Designing a minibinder against DinB

The target is the damage-inducible protein DinB from Sphingobacteriaceae, or possibly one domain of it. Its binding site combines helices, loops and a pair of strands, and presents aromatic, polar and charged side chains.

Target sequence: MQQILLQQYRLVLSARSALFDYCKTLKPEDSLKPLPAFNNESILSQLIHVANCYLFWLSKTAMQQLRPFFNNEEHQDIPSVIQVFDKVDIMMHEFLHYFSGSLEQQRLITRPDGRQLTRSPFEIFTHVITHEFHHKGQVVSMSRQLGYTPVDTDVVRE

Starting binder, a helical minibinder of 66 residues: SRKEEILKEMLEYVPKVLKALDKRIKETKDAEVLKHLKFHKENFIADAEQALKNNEAGMFLGVYQG

Modelled complex:
């Protein structure tokens, strides 16, 4: 199972790379602009939120690690966000290795706020990658509201 | 303001979580479970302190409640 999830994550990385290449074409001030229609989030703050959700579920919750969140104020351009996601990629590989051999095994997990869930590492993996794609769609929509025409960022694309 | 409303929400949420965690810690006899509960409390406090220091209550609530 680890190898198929690694292949699936490589497809996620391909779509993320397309999104990041597109985001590099935006005016820097537009990527930082809070949009009222998106709860005053910016494109950059949405991307940092995605990275923090990977960190929250993979590191803080599943692997029970003490890691600080990424701060929006420290990541105010796309190259800096890309560096954050390089760290997320290391976390994902660590997570898949940590649970290799038990990826489908349901287990009691406890969040840092004490809430408990019965979930497998496979379900946590699915949660974080689909959460990323939810916010990828929002980033694309935010760029349209700012007047840009997005490129194709789907997993299956030409 | 919207930032003040979000901060108020965080300041209501954090003590409720800490109170619930402290109750579970007091009620737990199993040494391994107790160790995990104390770790979770430490992690949660660190996250809350970081968010307050950086004026990022929105990020904190967005991750914990989203």
């Amino acid at each position: 199972m680890q190898q198929i999830l690694l292949q699936q994550y490589r497809l996620v990385l391909s779509a993320r790379s397309a999104l990041f290449d597109y985001c590099k074409t935006l005016k820097p001030e537009d990527s930082l602009k809070p949009l009222p229609a998106f709860n005053n989030e910016s494109i950059l703050s949405q991307l940092i939120h995605v990275a923090n959700c990977y960190l929250f579920w993979l590191s803080k919750t599943a692997m029970q690690q003490l890691r600080p969140f990424f701060n929006n104020e420290e990541h105010q351009d796309i190259p800096s966000v890309i560096q954050v996601f390089d760290k997320v990629d290391i976390m994902m590989h660590e997570f898949l290795h940590y649970f290799s051999g038990s990826l489908e095994q349901q287990r009691l997990i406890t969040r840092p706020d004490g809430r408990q869930l019965t979930r497998s590492p496979f379900e946590i993996f699915t949660h974080v990658i689909t959460h990323e794609f939810h916010h990828k769609g929002q980033v694309v929509s935010m760029s349209r509201q700012l007047g840009y025409t997005p490129v194709d960022t789907d997993v299956v694309r030409e | 303001s919207r930032k003040e409303e979000i901060l108020k929400e965080m300041l209501e949420y954090v003590p409720k979580v800490l109170k619930a965690l402290d109750k579970r810690i007091k009620e737990t006899k199993d040494a391994e479970v107790l160790k995990h509960l104390k770790f979770h409390k430490e992690n949660f406090i660190a996250d809350a302190e970081q968010a307050l220091k950086n004026n990022e209550a929105g990020m904190f609530l967005g991750v914990y409640q989203g």

The structures and binding effects described here may be plausible, but all are computed rather than measured. Substitutions are always in the binder, and each variant is compared with its parent, the best design so far.

1. Problem: Are H36Q and V63I together likely to harm binding? Solution: No, they are likely beneficial, and both are carried forward. On helix 3, the larger I63 keeps valine's contacts with target F56 and F69 and also reaches target N52 and C53. On helix 2, H36 only grazes target Q64, and Q36 has no lasting contact. Fuller packing may explain the gain, though neither substitution is tested alone.

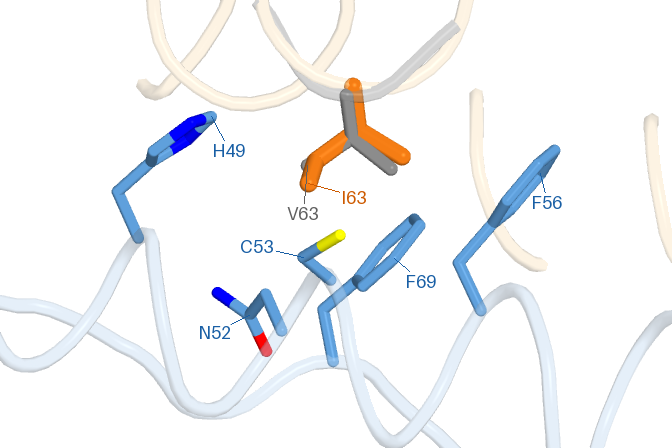
V63I near target N52, C53, F56 and F69, with the old side chain gray, the new one orange and target residues blue. These views use one predicted model apiece and draw its polar contacts as dashes; the discussion ignores those that don't recur across predictions.

2. Problem: Can you tell whether G62R damages the interface? Solution: It likely benefits binding, and this variant becomes the parent. G62 on helix 3 scarcely reaches target H49. Arginine lies against target H49 and E41, forms a salt bridge with that glutamate and hydrogen-bonds to target Q46. Its length and positive charge appear to suit this polar patch.

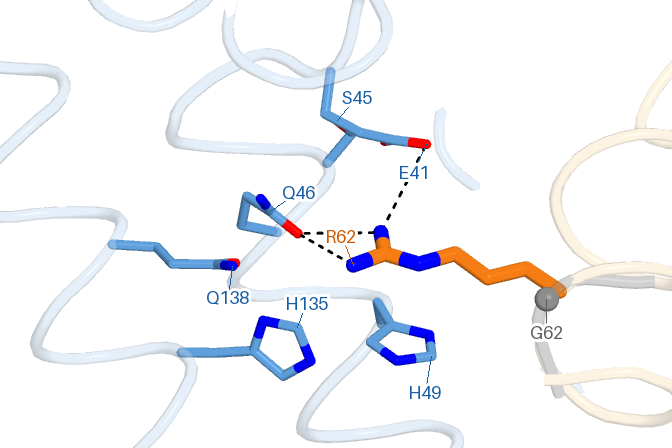
G62R near target E41, Q46 and H49.

3. Problem: Identify the impact of L21Y and F39M on binding strength. Solution: Predicted strength decreases, so the parent stays. On helix 1, Y21 keeps leucine's contact with target D113 and adds hydrogen bonds to the backbone of target P112 and G114. However, F39 on helix 2 covers target Q64, Q65 and L66, whereas methionine only brushes the last. Losing the ring's broad surface may outweigh the new bonds.

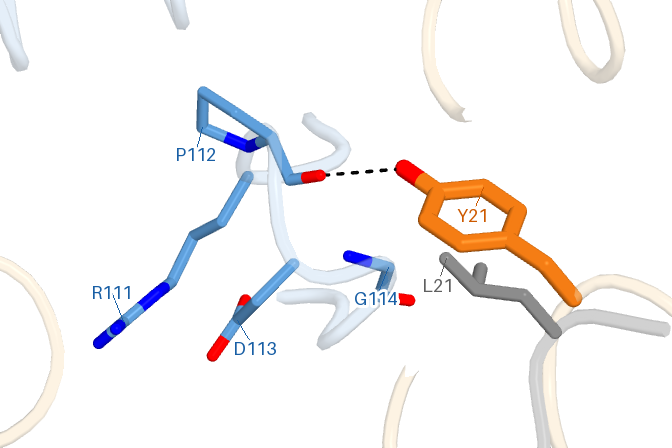
L21Y near target P112, D113 and G114.

4. Problem: Are D47E, R62Y and I63Q likely to harm binding? Solution: Yes, likely severely, and they are dropped. E47 on helix 2 preserves the salt bridge to target K60, but Y62 loses the one to target E41. Q63 hydrogen-bonds to target H49 while leaving target C53 and F56. Lost charge pairing and reduced nonpolar packing may both contribute.

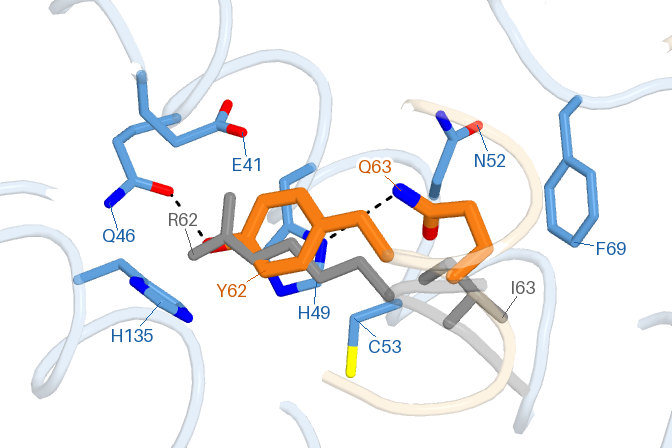
R62Y and I63Q near target E41, Q46, H49, N52 and F69.

5. Problem: Can you tell whether A46S damages the interface? Solution: Binding likely holds, and the parent is unchanged. A46 on helix 2 has no stable contact, and serine merely skims target L66, so the added hydroxyl seems to have little to do.

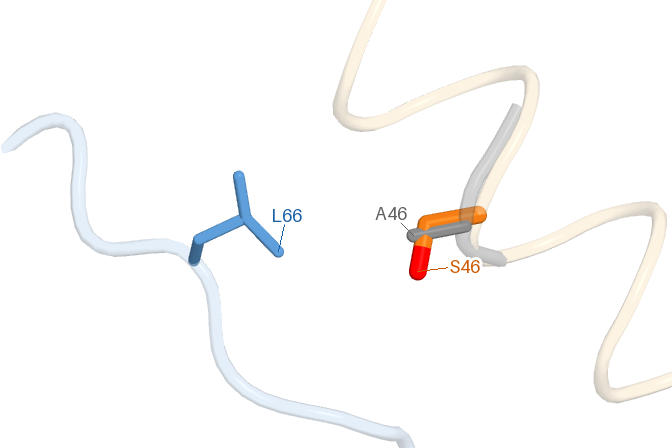
A46S near target L66.

6. Problem: Identify the impact of F44Y, D47K and E56L. Solution: Predicted binding strength falls sharply, so none is kept. In the parent, F44 rests on target P112 and D113, D47 pairs with target K60, and E56 hydrogen-bonds to target N72 and E73. The variant cannot be placed reliably, leaving its contacts unknown. Repulsion between K47 and target K60 is one plausible cause.

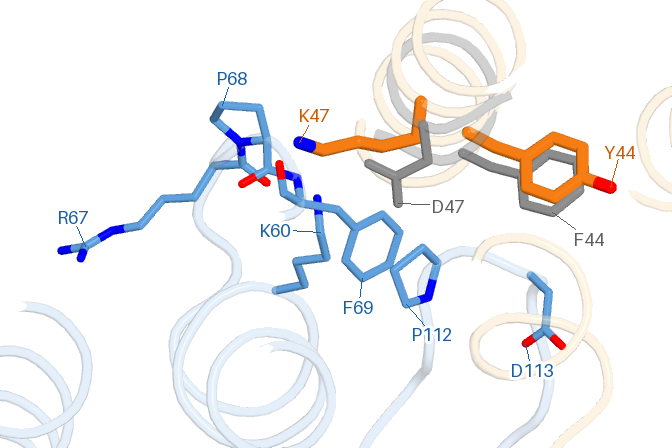
D47K and F44Y laid onto the parent's pose, near target K60, F69, P112 and D113.

7. Problem: Are H40A, K41R and A46S likely to harm binding? Solution: No, they likely help, and all three enter the parent. A40 keeps only target P112 among histidine's partners, while positions 41 and 46 still make little or no contact. Nearby on helix 2, Q36 now engages target Q64. The smaller alanine may let the helix settle differently, although its effect is not isolated.

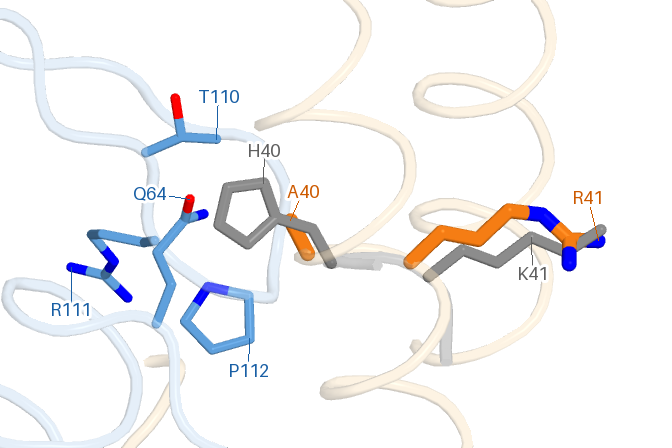
H40A and K41R near target Q64, T110, R111 and P112.

8. Problem: Can you tell whether Q36H and Y64D damage the interface? Solution: Binding likely suffers greatly, and the parent stands. H36 still meets target Q64 and T110 but lacks glutamine's hydrogen bonds to the backbone of target L108 and T110. On helix 3, D64 gives up tyrosine's packing against target F56, F69 and P112. It gains a salt bridge to target R115 but sits near target D113, where like charges probably repel.

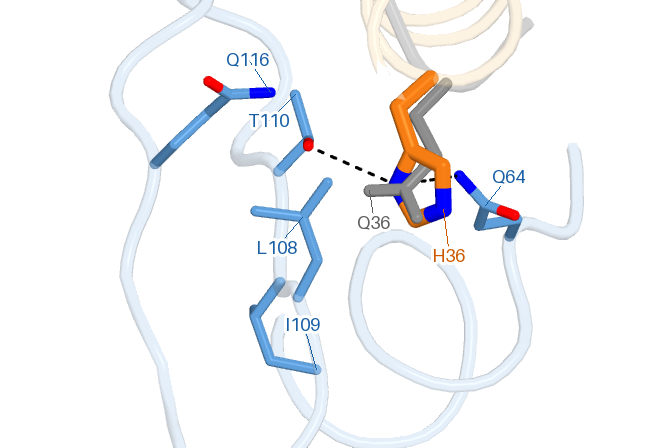
Q36H near target Q64, L108 and T110.

9. Problem: Identify the impact of D47Y and I63V. Solution: Modelled binding strength drops steeply, and both are discarded. Y47 still touches target F69 but cannot form aspartate's salt bridge with target K60, and the shorter V63 no longer reaches target N52. The missing charge is a plausible cause, though the two effects cannot be separated.

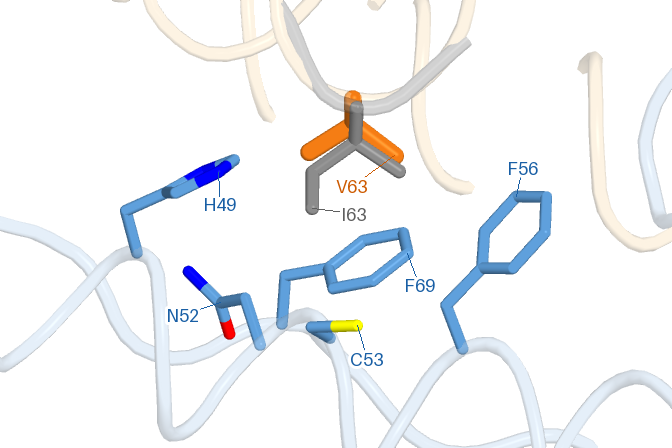
I63V near target N52, F56 and F69.

10. Problem: Are D47V, E56F and M59H likely to harm binding? Solution: Yes, the predicted harm is large, so the parent remains. V47 loses the salt bridge to target K60. F56 trades glutamate's hydrogen bonds with target N72 and E73 for contact with target F69, while position 59 shifts from that ring to target N72. Nonpolar contact seems a poor replacement for these polar links.

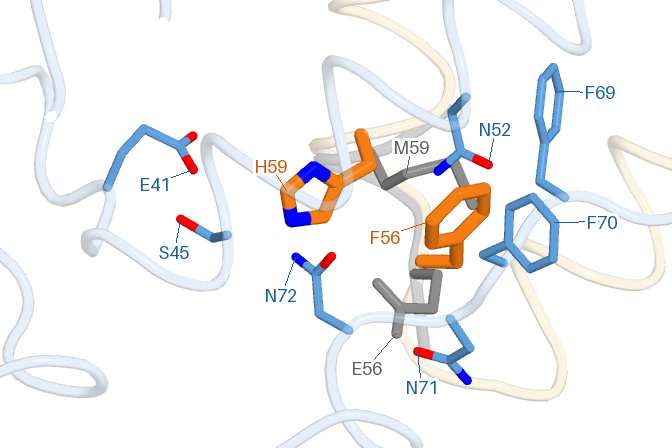
E56F and M59H near target F69, N71 and N72.

11. Problem: Can you tell whether Q50F and E56Q damage the interface? Solution: Binding likely holds, and neither is adopted. F50 loses glutamine's hydrogen bonds but lies against target P68, F69 and N71. Q56 hydrogen-bonds to target N71 and N72, suggesting that this loop accepts a neutral polar partner in place of a charged one.

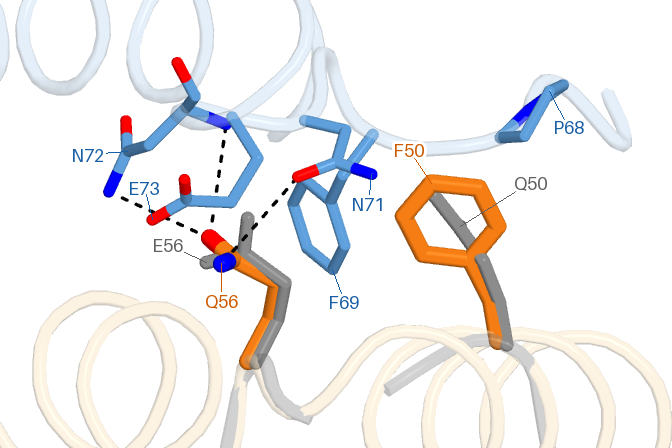
E56Q and Q50F near target P68, F69, N71 and N72.

12. Problem: Identify the impact of V17N and E56N. Solution: Predicted binding strength is essentially unaffected, and the parent is retained. N17 keeps valine's contact with target D113 and adds a hydrogen bond to its backbone. The shorter N56 bonds to target N71 but leaves target N72 and E73. The gain and loss may cancel, or both may be minor.

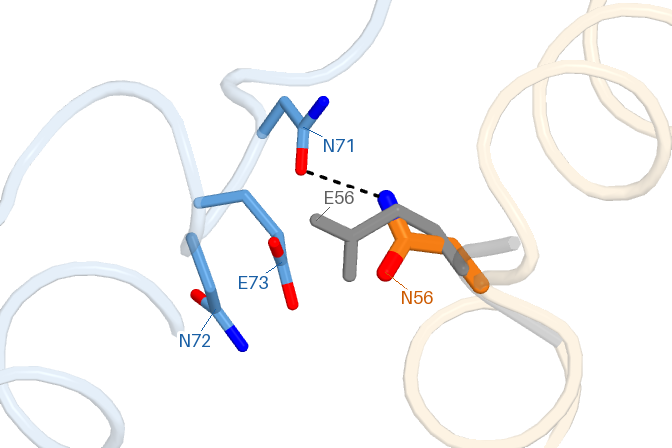
E56N near target N71, N72 and E73.

13. Problem: Are Q50S and Y64A likely to harm binding? Solution: No, they are likely neutral, and the parent stays. S50 loses contact with target P68, F69 and N71, and A64 keeps only faint contacts where tyrosine packs broadly. The contacts do not explain this tolerance. It does suggest that losing the ring alone does not account for variant 8.

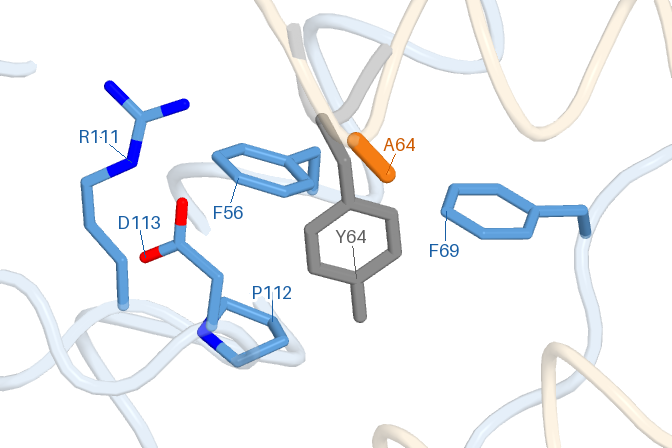
Y64A near target F56, F69, P112 and D113.

14. Problem: Can you tell whether R24E, Q36E and R41A damage the interface? Solution: Binding likely suffers badly, and all are rejected. E24 on helix 1 loses arginine's hydrogen bonds to target G114 and Q116, E36 retains only a bond to target T110, and position 41 stays peripheral. Unlike glutamine, glutamate cannot donate side-chain hydrogen bonds to backbone carbonyls. A more negative surface may also be unwelcome near target D113.

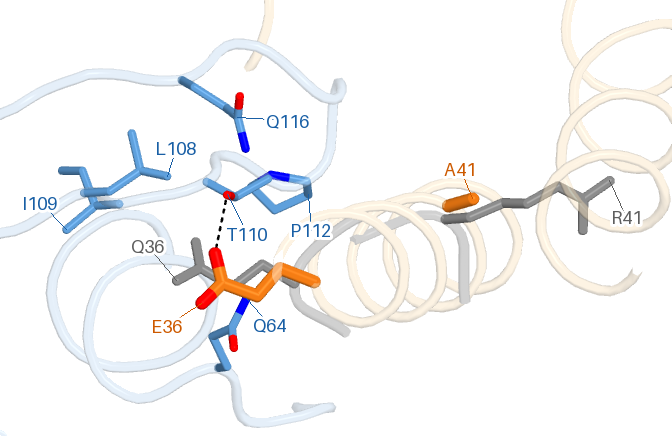
Q36E and R41A near target Q64, L108, T110 and P112.

15. Problem: Identify the impact of R24D, V33I and R62P. Solution: Computed binding strength decreases greatly, so the parent is kept. No dependable bound arrangement emerges, so the new contacts are unknown. In the parent V33 is marginal, whereas R24 bonds to target G114 and Q116, and R62 pairs with target E41. Removing both arginines is plausibly costly, and proline may also distort helix 3.

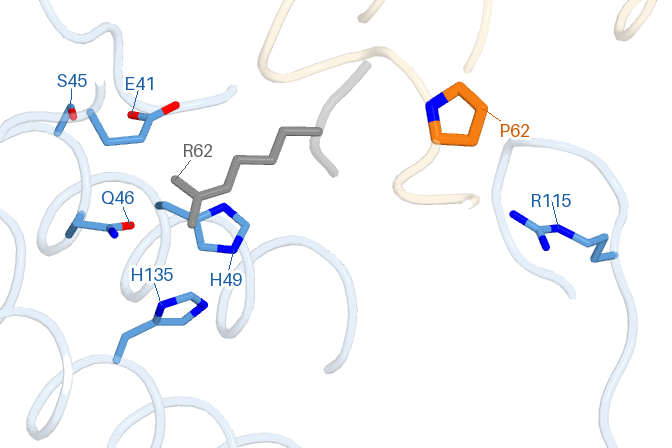
R62P laid onto the parent's pose, near target E41, Q46 and H49.

16. Problem: Is I63L likely to harm binding? Solution: No, it is likely neutral, and I63 stays. Leucine keeps contact with target N52 and F56 but leaves target F69, which the binder's A51 and E56 now touch. Either of these similarly sized nonpolar side chains appears to fit.

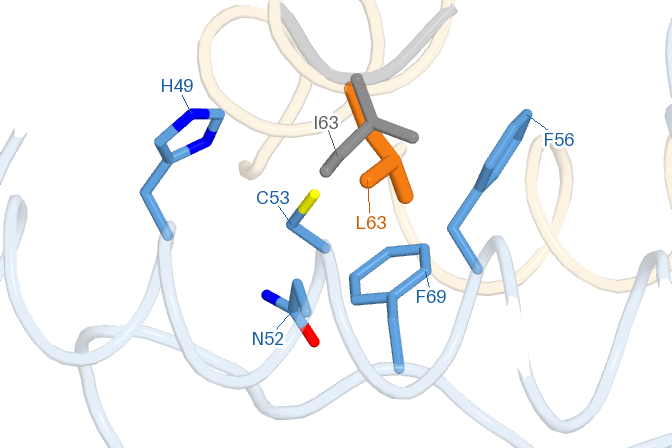
I63L near target N52, F56 and F69.

The best design overall is variant 7, which is predicted to bind far better than the start. It carries H36Q, H40A, K41R, A46S, G62R and V63I, and its interface is modelled with confidence.

Final sequence: SRKEEILKEMLEYVPKVLKALDKRIKETKDAEVLKQLKFARENFISDAEQALKNNEAGMFLRIYQG

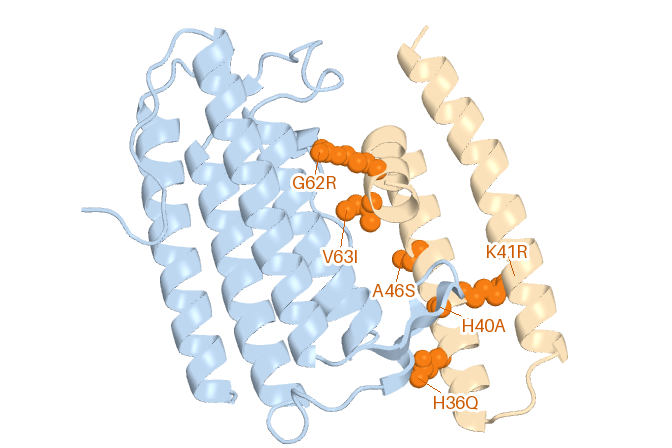
The final complex, with the target pale blue, the binder pale orange and side chains that differ from the start as orange spheres.

The predictions favor a binder that pairs with the target's charges and packs against its aromatic rings. The clearest case is arginine at 62, facing target E41, the only gain shown by a lone substitution. Combined substitutions point to an acidic residue at 47 for target K60, and isoleucine or leucine at 63 beside target N52 and F56. They also support phenylalanine at 39 over target Q64 to L66, and hydrogen-bond donors R24 and Q36 along the target's strands, with a small residue at 40.

Binder positions 17, 46 and 50 appear tolerant, 56 accepts neutral polar side chains, and 64 accepts alanine. The predictions disfavor variants that remove the charge at 47 or 62, put acidic residues at 24, 36 or 64, or make 56 nonpolar, although each of these warnings rests on substitutions made alongside others.